Engineer: The target is a BON domain-containing protein from Pontibacter: MGKRQIRIYRNQLADHLPDLLQQLTVQVVLRNRVVVQGVLQHVSVQELELLDGRRHKHTIPVPEVEEVIYDIEAPY

The starting nanobody, numbered sequentially, is: QVQLVETGGGLVQAGGSLRLSCVASGGGFSINFVGWFRQAPGKERDFVAGIQIGYGTTYYQDSVKGRFTISRDNAKNTVYLQMNSLKPEDTAVYYCKANAVSLDGPPLPANVWGRGTLVTVSS

The two are predicted to dock like this:
């Protein structure tokens, strides 16, 4: 059983909010190439909030996001 | 550890209404999101509606918008799905799912599913 990586670009976020909220852990890639990994706490059309591995909360405005990445299990 | 129990399913005529309940119990985790999903025989489990627990923002599959309403009663640790104007294609087993994170130590995320409740809509 393999894993498949899903990438949701900034302009697609609004269409995928329920899918994103169902994920355990995501990576948020910023336009400045910084990556924040954590558990999504809140997702809207304006911003994302994540809880990182140190329990620090990150509030990221959607315009600063390049993409959001998460893994799903492949069907095979 | 969190457990979810769905109630409120049953047989109803088309055009009728049902209210499902998802009661959460247990400790050690914070619930961020609760969703209702449904699975008809031979089909994949599909998202129906969800609620972000902290902010109250709600989400609906297009086919249920205007007919279904998701809500939460904080005092009862319960999420509801009010289903109005039911159609035969709404027939399915309905599951609630919670996305949770541990309260202490490194954040440990978890998905928790209920056992499901059957909704049958007769024509």
């Amino acid at each position: 059983m393999g894993k498949r990586q899903i990438r949701i670009y900034r302009n697609q976020l609004a269409d995928h909010l329920p899918d994103l909220l169902q994920q355990l852990t995501v990576q948020v890639v910023l336009r400045n190439r910084v990556v924040v990994q954590g558990v999504l706490q809140h997702v809207s059309v304006q911003e994302l909030e994540l809880l990182d591995g140190r329990r620090h909360k990150h509030t990221i405005p959607v315009p600063e996001v390049e993409e959001v990445i998460y893994d799903i299990e492949a069907p095979y | 550890q969190v457990q979810l129990v769905e109630t409120g399913g049953g047989l109803v005529q088309a055009g009728g209404s049902l209210r499902l309940s998802c009661v959460a119990s247990g400790g050690g985790f914070s619930i961020n999101f609760v969703g209702w999903f449904r699975q008809a025989p031979g089909k994949e489990r599909d998202f129906v509606a969800g609620i972000q627990i902290g902010y109250g923002t709600t989400y609906y599959q297009d086919s249920v918008k205007g007919r279904f309403t998701i809500s939460r009663d904080n005092a009862k640790n319960t999420v509801y799905l009010q289903m109005n104007s039911l159609k035969p294609e709404d027939t399915a087993v309905y599951y609630c799912k919670a996305n949770a994170v541990s309260l202490d130590g490194p954040p440990l995320p978890a998905n928790v599913w209920g056992r499901g409740t059957l909704v049958t809509v007769s024509s």

Analyst: Every structure and outcome here is a computed prediction, and none has been checked by experiment.

Engineer: The first candidate puts phenylalanine in place of Tyr59, glutamate in place of Pro109 and glutamine in place of Asn111. On the target, Tyr59 rests against Leu17, Pro18 and Leu21, Pro109 against Leu24 and Val39, and Asn111 against Leu24. What happens?

Analyst: The set is predicted to be deleterious. Phe59 keeps its packing, and Glu109 and Gln111 add hydrogen bonds to the target's Thr25 and Gln22 backbone, respectively. But position 109 leaves Val39, and the binder's CDR3 loop loses some bonds to the target's Arg55. Those losses may outweigh the gains.

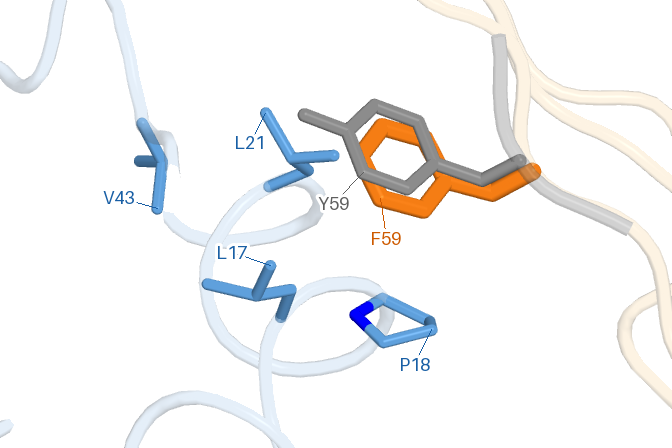
Phenylalanine in place of Tyr59 near the target's Leu17, Pro18 and Leu21, with the old side chain gray, the new one orange and target residues blue. Dashes in these pictures mark polar contacts in a single prediction; only those that persist from model to model count as bonds in the text.

Engineer: What about glycine in place of Asn32, lysine in place of Gln52 and valine in place of Lys97? Gln52 touches the target's Leu21 and hydrogen-bonds to His42 and the Val43 backbone. Asn32 grazes the Val39 to Gln41 strand, and Lys97 grazes Gln22.

Analyst: This is expected to hurt badly, and no reliable pose emerges. Lysine cannot accept hydrogen bonds as glutamine can, which is one possible cause among the three swaps.

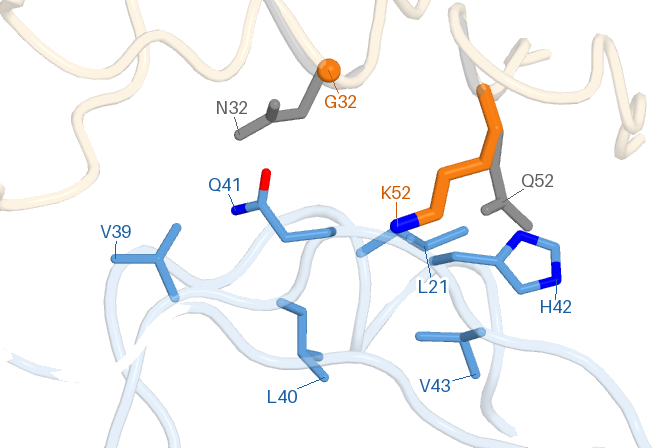
Lysine in place of Gln52 and glycine in place of Asn32, overlaid on the earlier pose near the target's Leu21 and Val39 to Val43.

Engineer: And histidine in place of Tyr55, isoleucine in place of Lys97 and valine in place of Asn99? Tyr55 lies against the target's His42 and bonds to Glu49. Lys97 skims Gln22, while Asn99 bonds to the backbone of Leu21 and Gln22.

Analyst: The prediction is deleterious, with the binder's placement uncertain. Valine's side chain cannot make Asn99's hydrogen bonds, though the other swaps may share the blame.

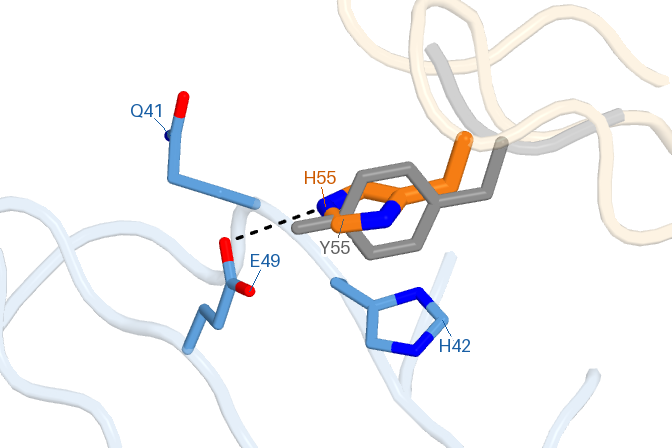
Histidine in place of Tyr55, with the target's Gln41, His42 and Glu49.

Engineer: Suppose leucine goes in place of Ser102, a CDR3 residue that bonds to the target's Arg55 through both backbone and side chain.

Analyst: That is expected to hurt. Leu102 keeps only the backbone bond, and the binder also loses the bonds from Asp104 to Arg55 and from Asn99 to Gln22. Serine's small hydroxyl probably helps seat the loop.

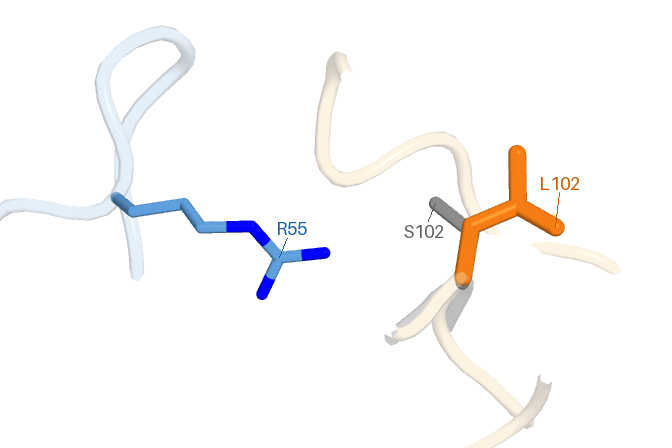
Leucine in place of Ser102, beside the target's Arg55.

Engineer: In CDR1, how about phenylalanine in place of Asn32 and valine in place of Phe33? Asn32 hardly reaches the target's strand, and Phe33 sits on its Leu21.

Analyst: The pair is predicted to be beneficial and becomes the running best. Phe32 covers the target's Val39, Leu40 and Gln41, while Val33 still meets Leu21. Burying more of the strand is a plausible reason, although neither swap is seen alone.

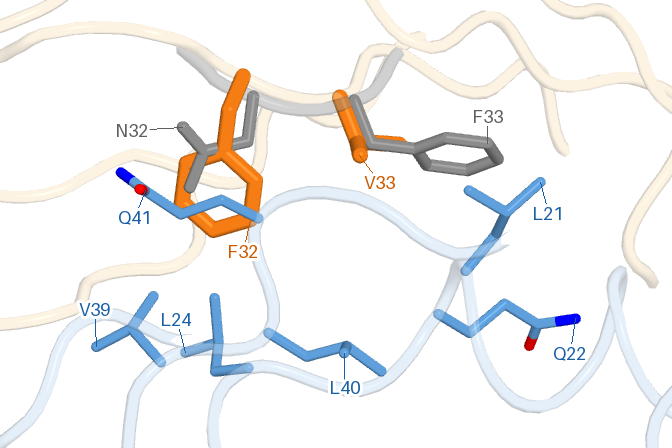
Phenylalanine in place of Asn32 and valine in place of Phe33, with the target's Leu21 and Val39 to Gln41.

Engineer: What does proline do in place of Phe32, which now covers that strand?

Analyst: It is predicted to be strongly deleterious. Pro32 reaches only the target's Gln41. Proline also restricts the backbone and lacks an amide hydrogen, so it may distort CDR1.

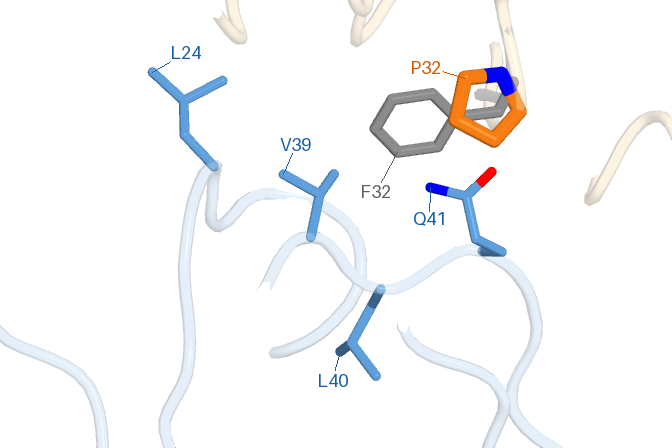
Proline in place of Phe32, near the target's Val39, Leu40 and Gln41.

Engineer: Take asparagine in place of Phe32, alanine in place of Ser102 and tyrosine in place of Asp104. Phe32 covers the target's strand, Ser102 bonds to its Arg55, and Asp104 now only brushes that arginine.

Analyst: Together they are expected to hurt. Asn32 trades packing for a bond to the target's Leu40 backbone, Ala102 loses the side-chain bond to Arg55, and Tyr104 remains peripheral. The missing hydroxyl is a likely contributor, given the result with leucine there.

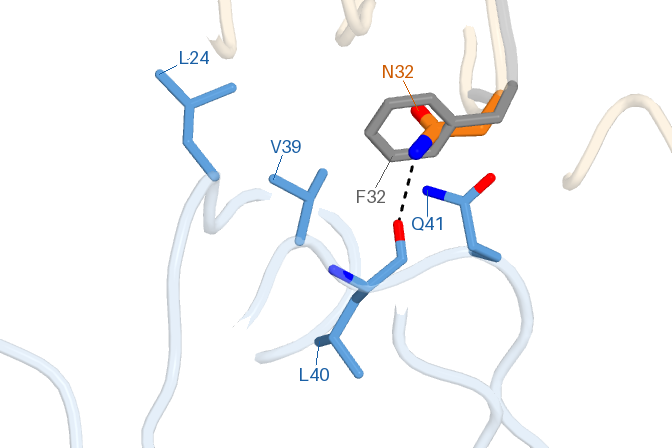
Asparagine in place of Phe32, near the target's Val39, Leu40 and Gln41.

Engineer: How do leucine in place of Asn99 and valine in place of Ser102 fare? Asn99 bonds to the target's Leu21 backbone and touches Leu24, and Ser102 holds Arg55.

Analyst: A large deleterious effect is predicted, with no dependable pose. Both swaps replace hydrogen-bonding side chains with hydrocarbon, which may leave CDR3 poorly anchored.

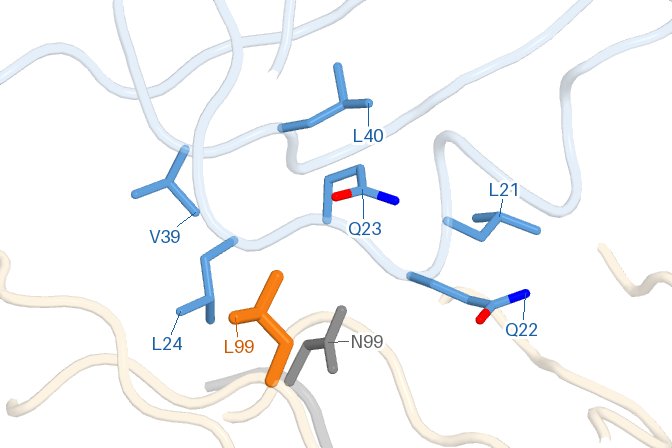
Leucine in place of Asn99, with the target's Leu21 to Leu24, Val39 and Leu40.

Engineer: What about just tyrosine in place of Asp104, at the fringe of the target's Arg55?

Analyst: It is predicted to be neutral, and the running best keeps aspartate. Tyr104 makes a backbone bond to Arg55, which needs no particular side chain. This suggests that the earlier three-swap candidate containing it suffers from its changes at 32 or 102.

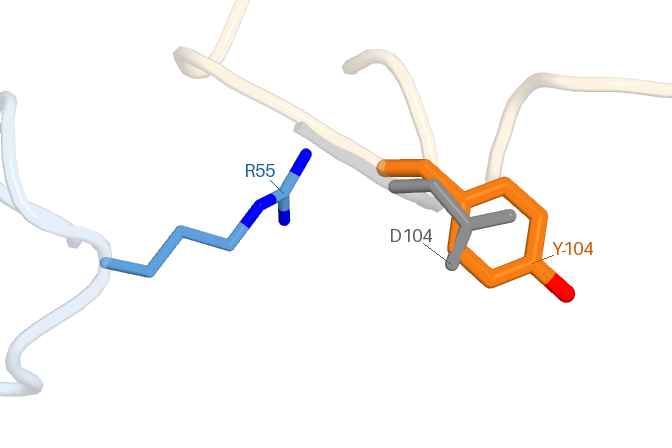
Tyrosine in place of Asp104, beside the target's Arg55.

Engineer: In CDR2, consider leucine in place of Tyr55 and arginine in place of Tyr59. Tyr55 contacts the target's His42 and Glu49. Tyr59 covers Leu17, Pro18 and Leu21, and here also bonds to the Val43 backbone.

Analyst: Expect these to hurt severely; the complex has no trustworthy pose. Arginine would bring a charge onto a hydrophobic helix face, a plausible cause, though its effect cannot be separated from leucine's.

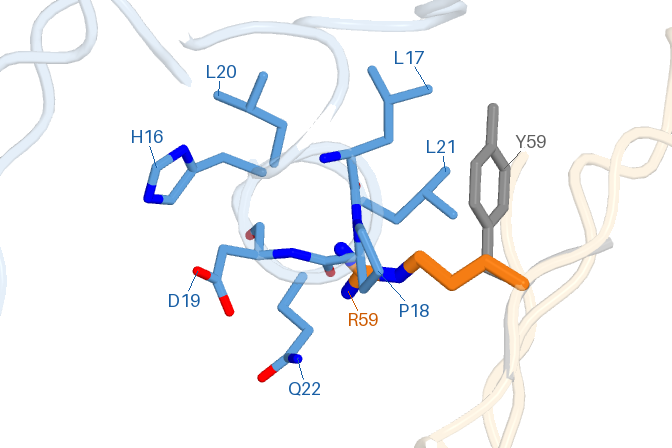
Arginine in place of Tyr59, overlaid on the earlier pose beside the target's His16 to Gln22.

Engineer: And phenylalanine in place of Val33, arginine in place of Leu103 and isoleucine in place of Ala110? Val33 meets the target's Leu21, while Leu103 and Ala110 only skim its Arg55 and Leu24, respectively.

Analyst: This candidate is expected to help, and all three swaps join the running best. The contacts do little to explain it: Phe33 meets the same leucine, Arg103 and Ile110 stay marginal, and the binder's Tyr59 loses the target's Pro18. The restored ring may cover Leu21 more fully.

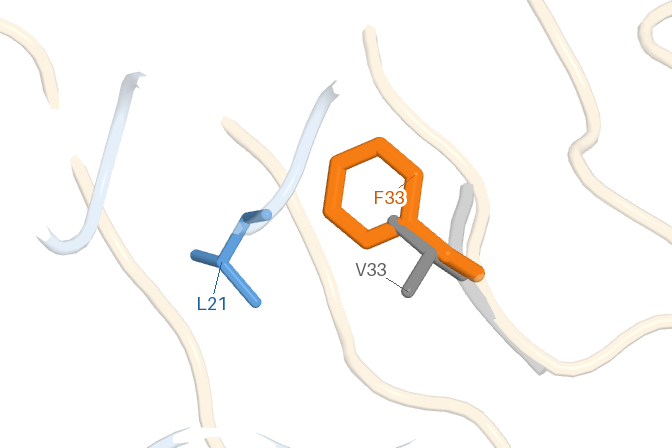
Phenylalanine in place of Val33, with the target's Leu21.

Engineer: Next come leucine in place of Phe32, asparagine in place of Gly54 and tyrosine in place of Asp104. Phe32 now touches the target's Val39 and Gln41, Gly54 has no stable partner, and Asp104's backbone bonds to Arg55.

Analyst: The combination is predicted to be beneficial and is carried forward. Leu32 touches only Gln41, Asn54 finds no lasting contact, and Tyr104 just brushes Arg55. The binder's Tyr59 regains the target's Pro18, while the binder's Gln52 loses His42, so the source of the gain is unclear. Since leucine reaches no more residues than proline at 32, proline's trouble probably lies in the backbone.

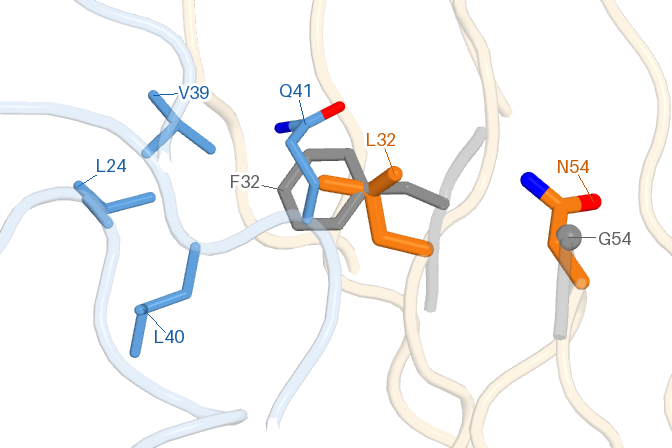
Leucine in place of Phe32 and asparagine in place of Gly54, with the target's Leu24 and Val39 to Gln41.

Engineer: What follows from proline in place of Phe33, serine in place of Gly105 and arginine in place of Ile110? Phe33 lies on the target's Leu21 and Gln22, Gly105's backbone bonds to Arg55, and Ile110 grazes Leu24.

Analyst: They are predicted to be highly deleterious, and the pose is unresolved. Proline could bend CDR1, or CDR3 may need glycine's flexibility, but no single cause is established.

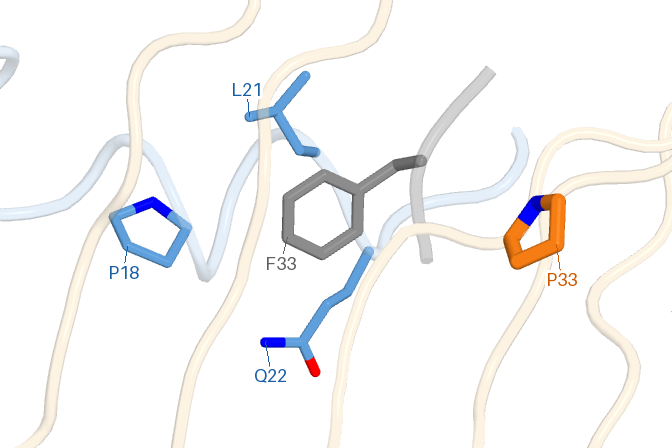
Proline in place of Phe33, overlaid on the earlier pose near the target's Pro18, Leu21 and Gln22.

Engineer: How about asparagine in place of Leu32, glutamate in place of Tyr104 and valine in place of Pro107? Leu32 touches the target's Gln41, Tyr104 skims Arg55, and Pro107 nestles against Leu51, Gly53 and Arg55.

Analyst: The predicted effect is neutral, so the running best stands. Asn32 bonds to the target's Leu40 backbone, and Glu104 uses its own backbone to bond to Arg55. Val107 keeps proline's partners, suggesting that another compact nonpolar residue can serve there.

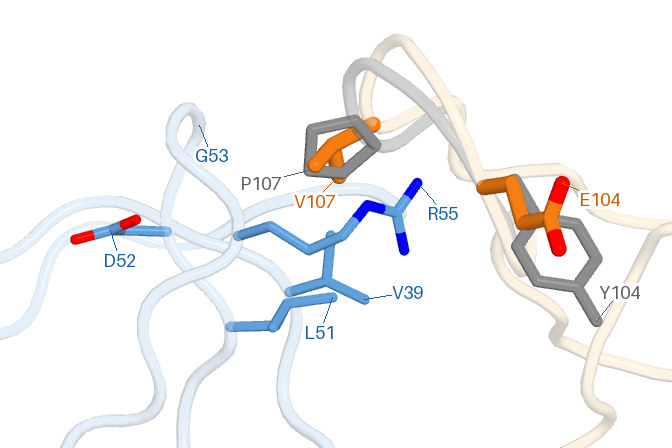
Valine in place of Pro107 and glutamate in place of Tyr104, with the target's Leu51, Gly53 and Arg55.

Engineer: Consider isoleucine in place of Phe33, phenylalanine in place of Tyr59 and glycine in place of Ser102. Phe33 and Tyr59 cover the target's helix between Leu17 and Gln22, and Ser102 bonds to Arg55.

Analyst: These are expected to hurt considerably. Ile33 loses the target's Gln22, Phe59 loses Pro18, and Gly102 keeps only the backbone bond to Arg55. The binder's Pro107 also slips off the target's Leu51. The helix and arginine contacts seem to loosen together.

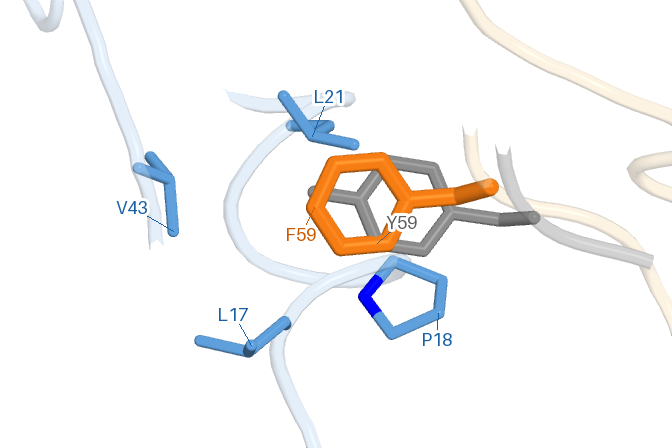
Phenylalanine in place of Tyr59, near the target's Leu17, Pro18 and Leu21.

Engineer: And leucine in place of Arg103, whose backbone now bonds to the target's Arg55?

Analyst: A neutral result is predicted, and arginine stays. Leu103 makes the same bond, so the side chain seems unimportant. The gain when arginine arrives therefore more likely comes from Phe33 or Ile110.

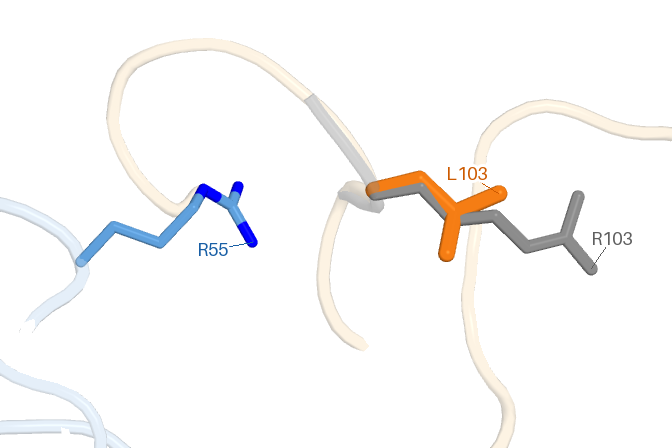
Leucine in place of Arg103, beside the target's Arg55.

Engineer: What about isoleucine in place of Tyr55, which lies on the target's His42 and bonds to Glu49?

Analyst: It is expected to help and becomes the running best. Ile55 keeps His42 and gives up Glu49. Elsewhere, the binder's Lys97 gains a bond to the target's Gln22, and its Asn111 leaves Leu24. The Glu49 bond appears dispensable, and a smaller side chain may let the binder settle better. The earlier candidates with histidine or leucine here carry other swaps, so they say little about this position.

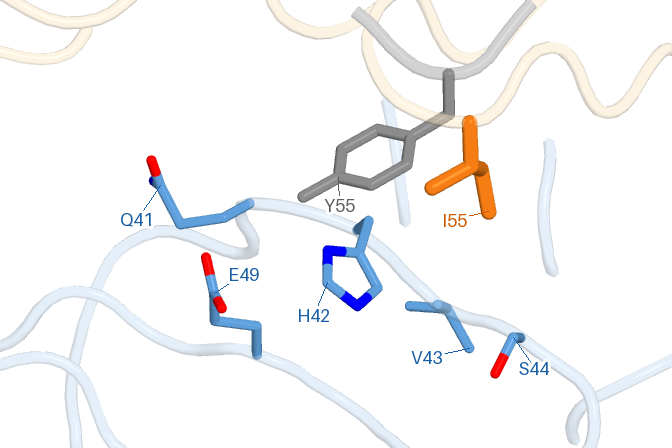
Isoleucine in place of Tyr55, with the target's Gln41 to Ser44 and Glu49.

Engineer: Which design is best overall?

Analyst: That one, which has a confidently modelled interface and is predicted to be far better than the start. It carries Leu32, Asn54, Ile55, Arg103, Tyr104 and Ile110, with the original Phe33 restored: QVQLVETGGGLVQAGGSLRLSCVASGGGFSILFVGWFRQAPGKERDFVAGIQINIGTTYYQDSVKGRFTISRDNAKNTVYLQMNSLKPEDTAVYYCKANAVSRYGPPLPINVWGRGTLVTVSS

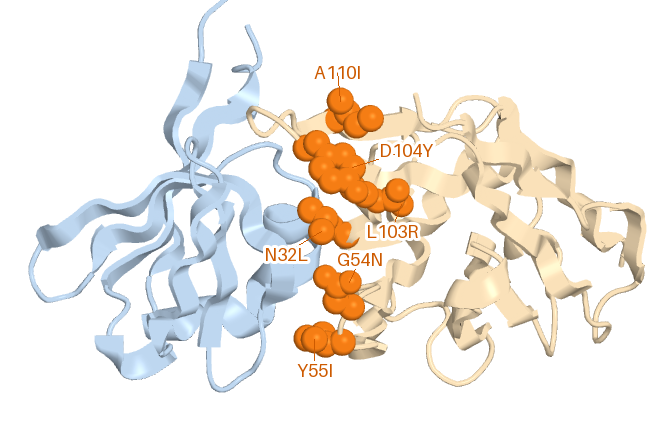
The whole final complex, with the target pale blue, the binder pale orange and side chains that differ from the start as orange spheres.

Engineer: So what does this target want from a binder?

Analyst: The predictions favor aromatic cover on its helix from Leu17 to Gln22, supplied by the binder's Phe33, Phe37, Phe47 and Tyr59. Along its Val39 to Val43 strand, they favor nonpolar packing from Leu32, Ile55, Val101 and Pro109, with Gln52 bonding to the backbone. At its Arg55, they favor Ser102's hydroxyl, backbone bonds from CDR3 and a compact nonpolar residue at 107. Binder positions 103 and 104 tolerate varied side chains.

The clearest things to avoid are proline at binder position 32 and losing serine at 102. Proline at 33, a positive charge at 52 or 59, and nonpolar replacements for Lys97 or Asn99 also look risky, though each appears only alongside other swaps.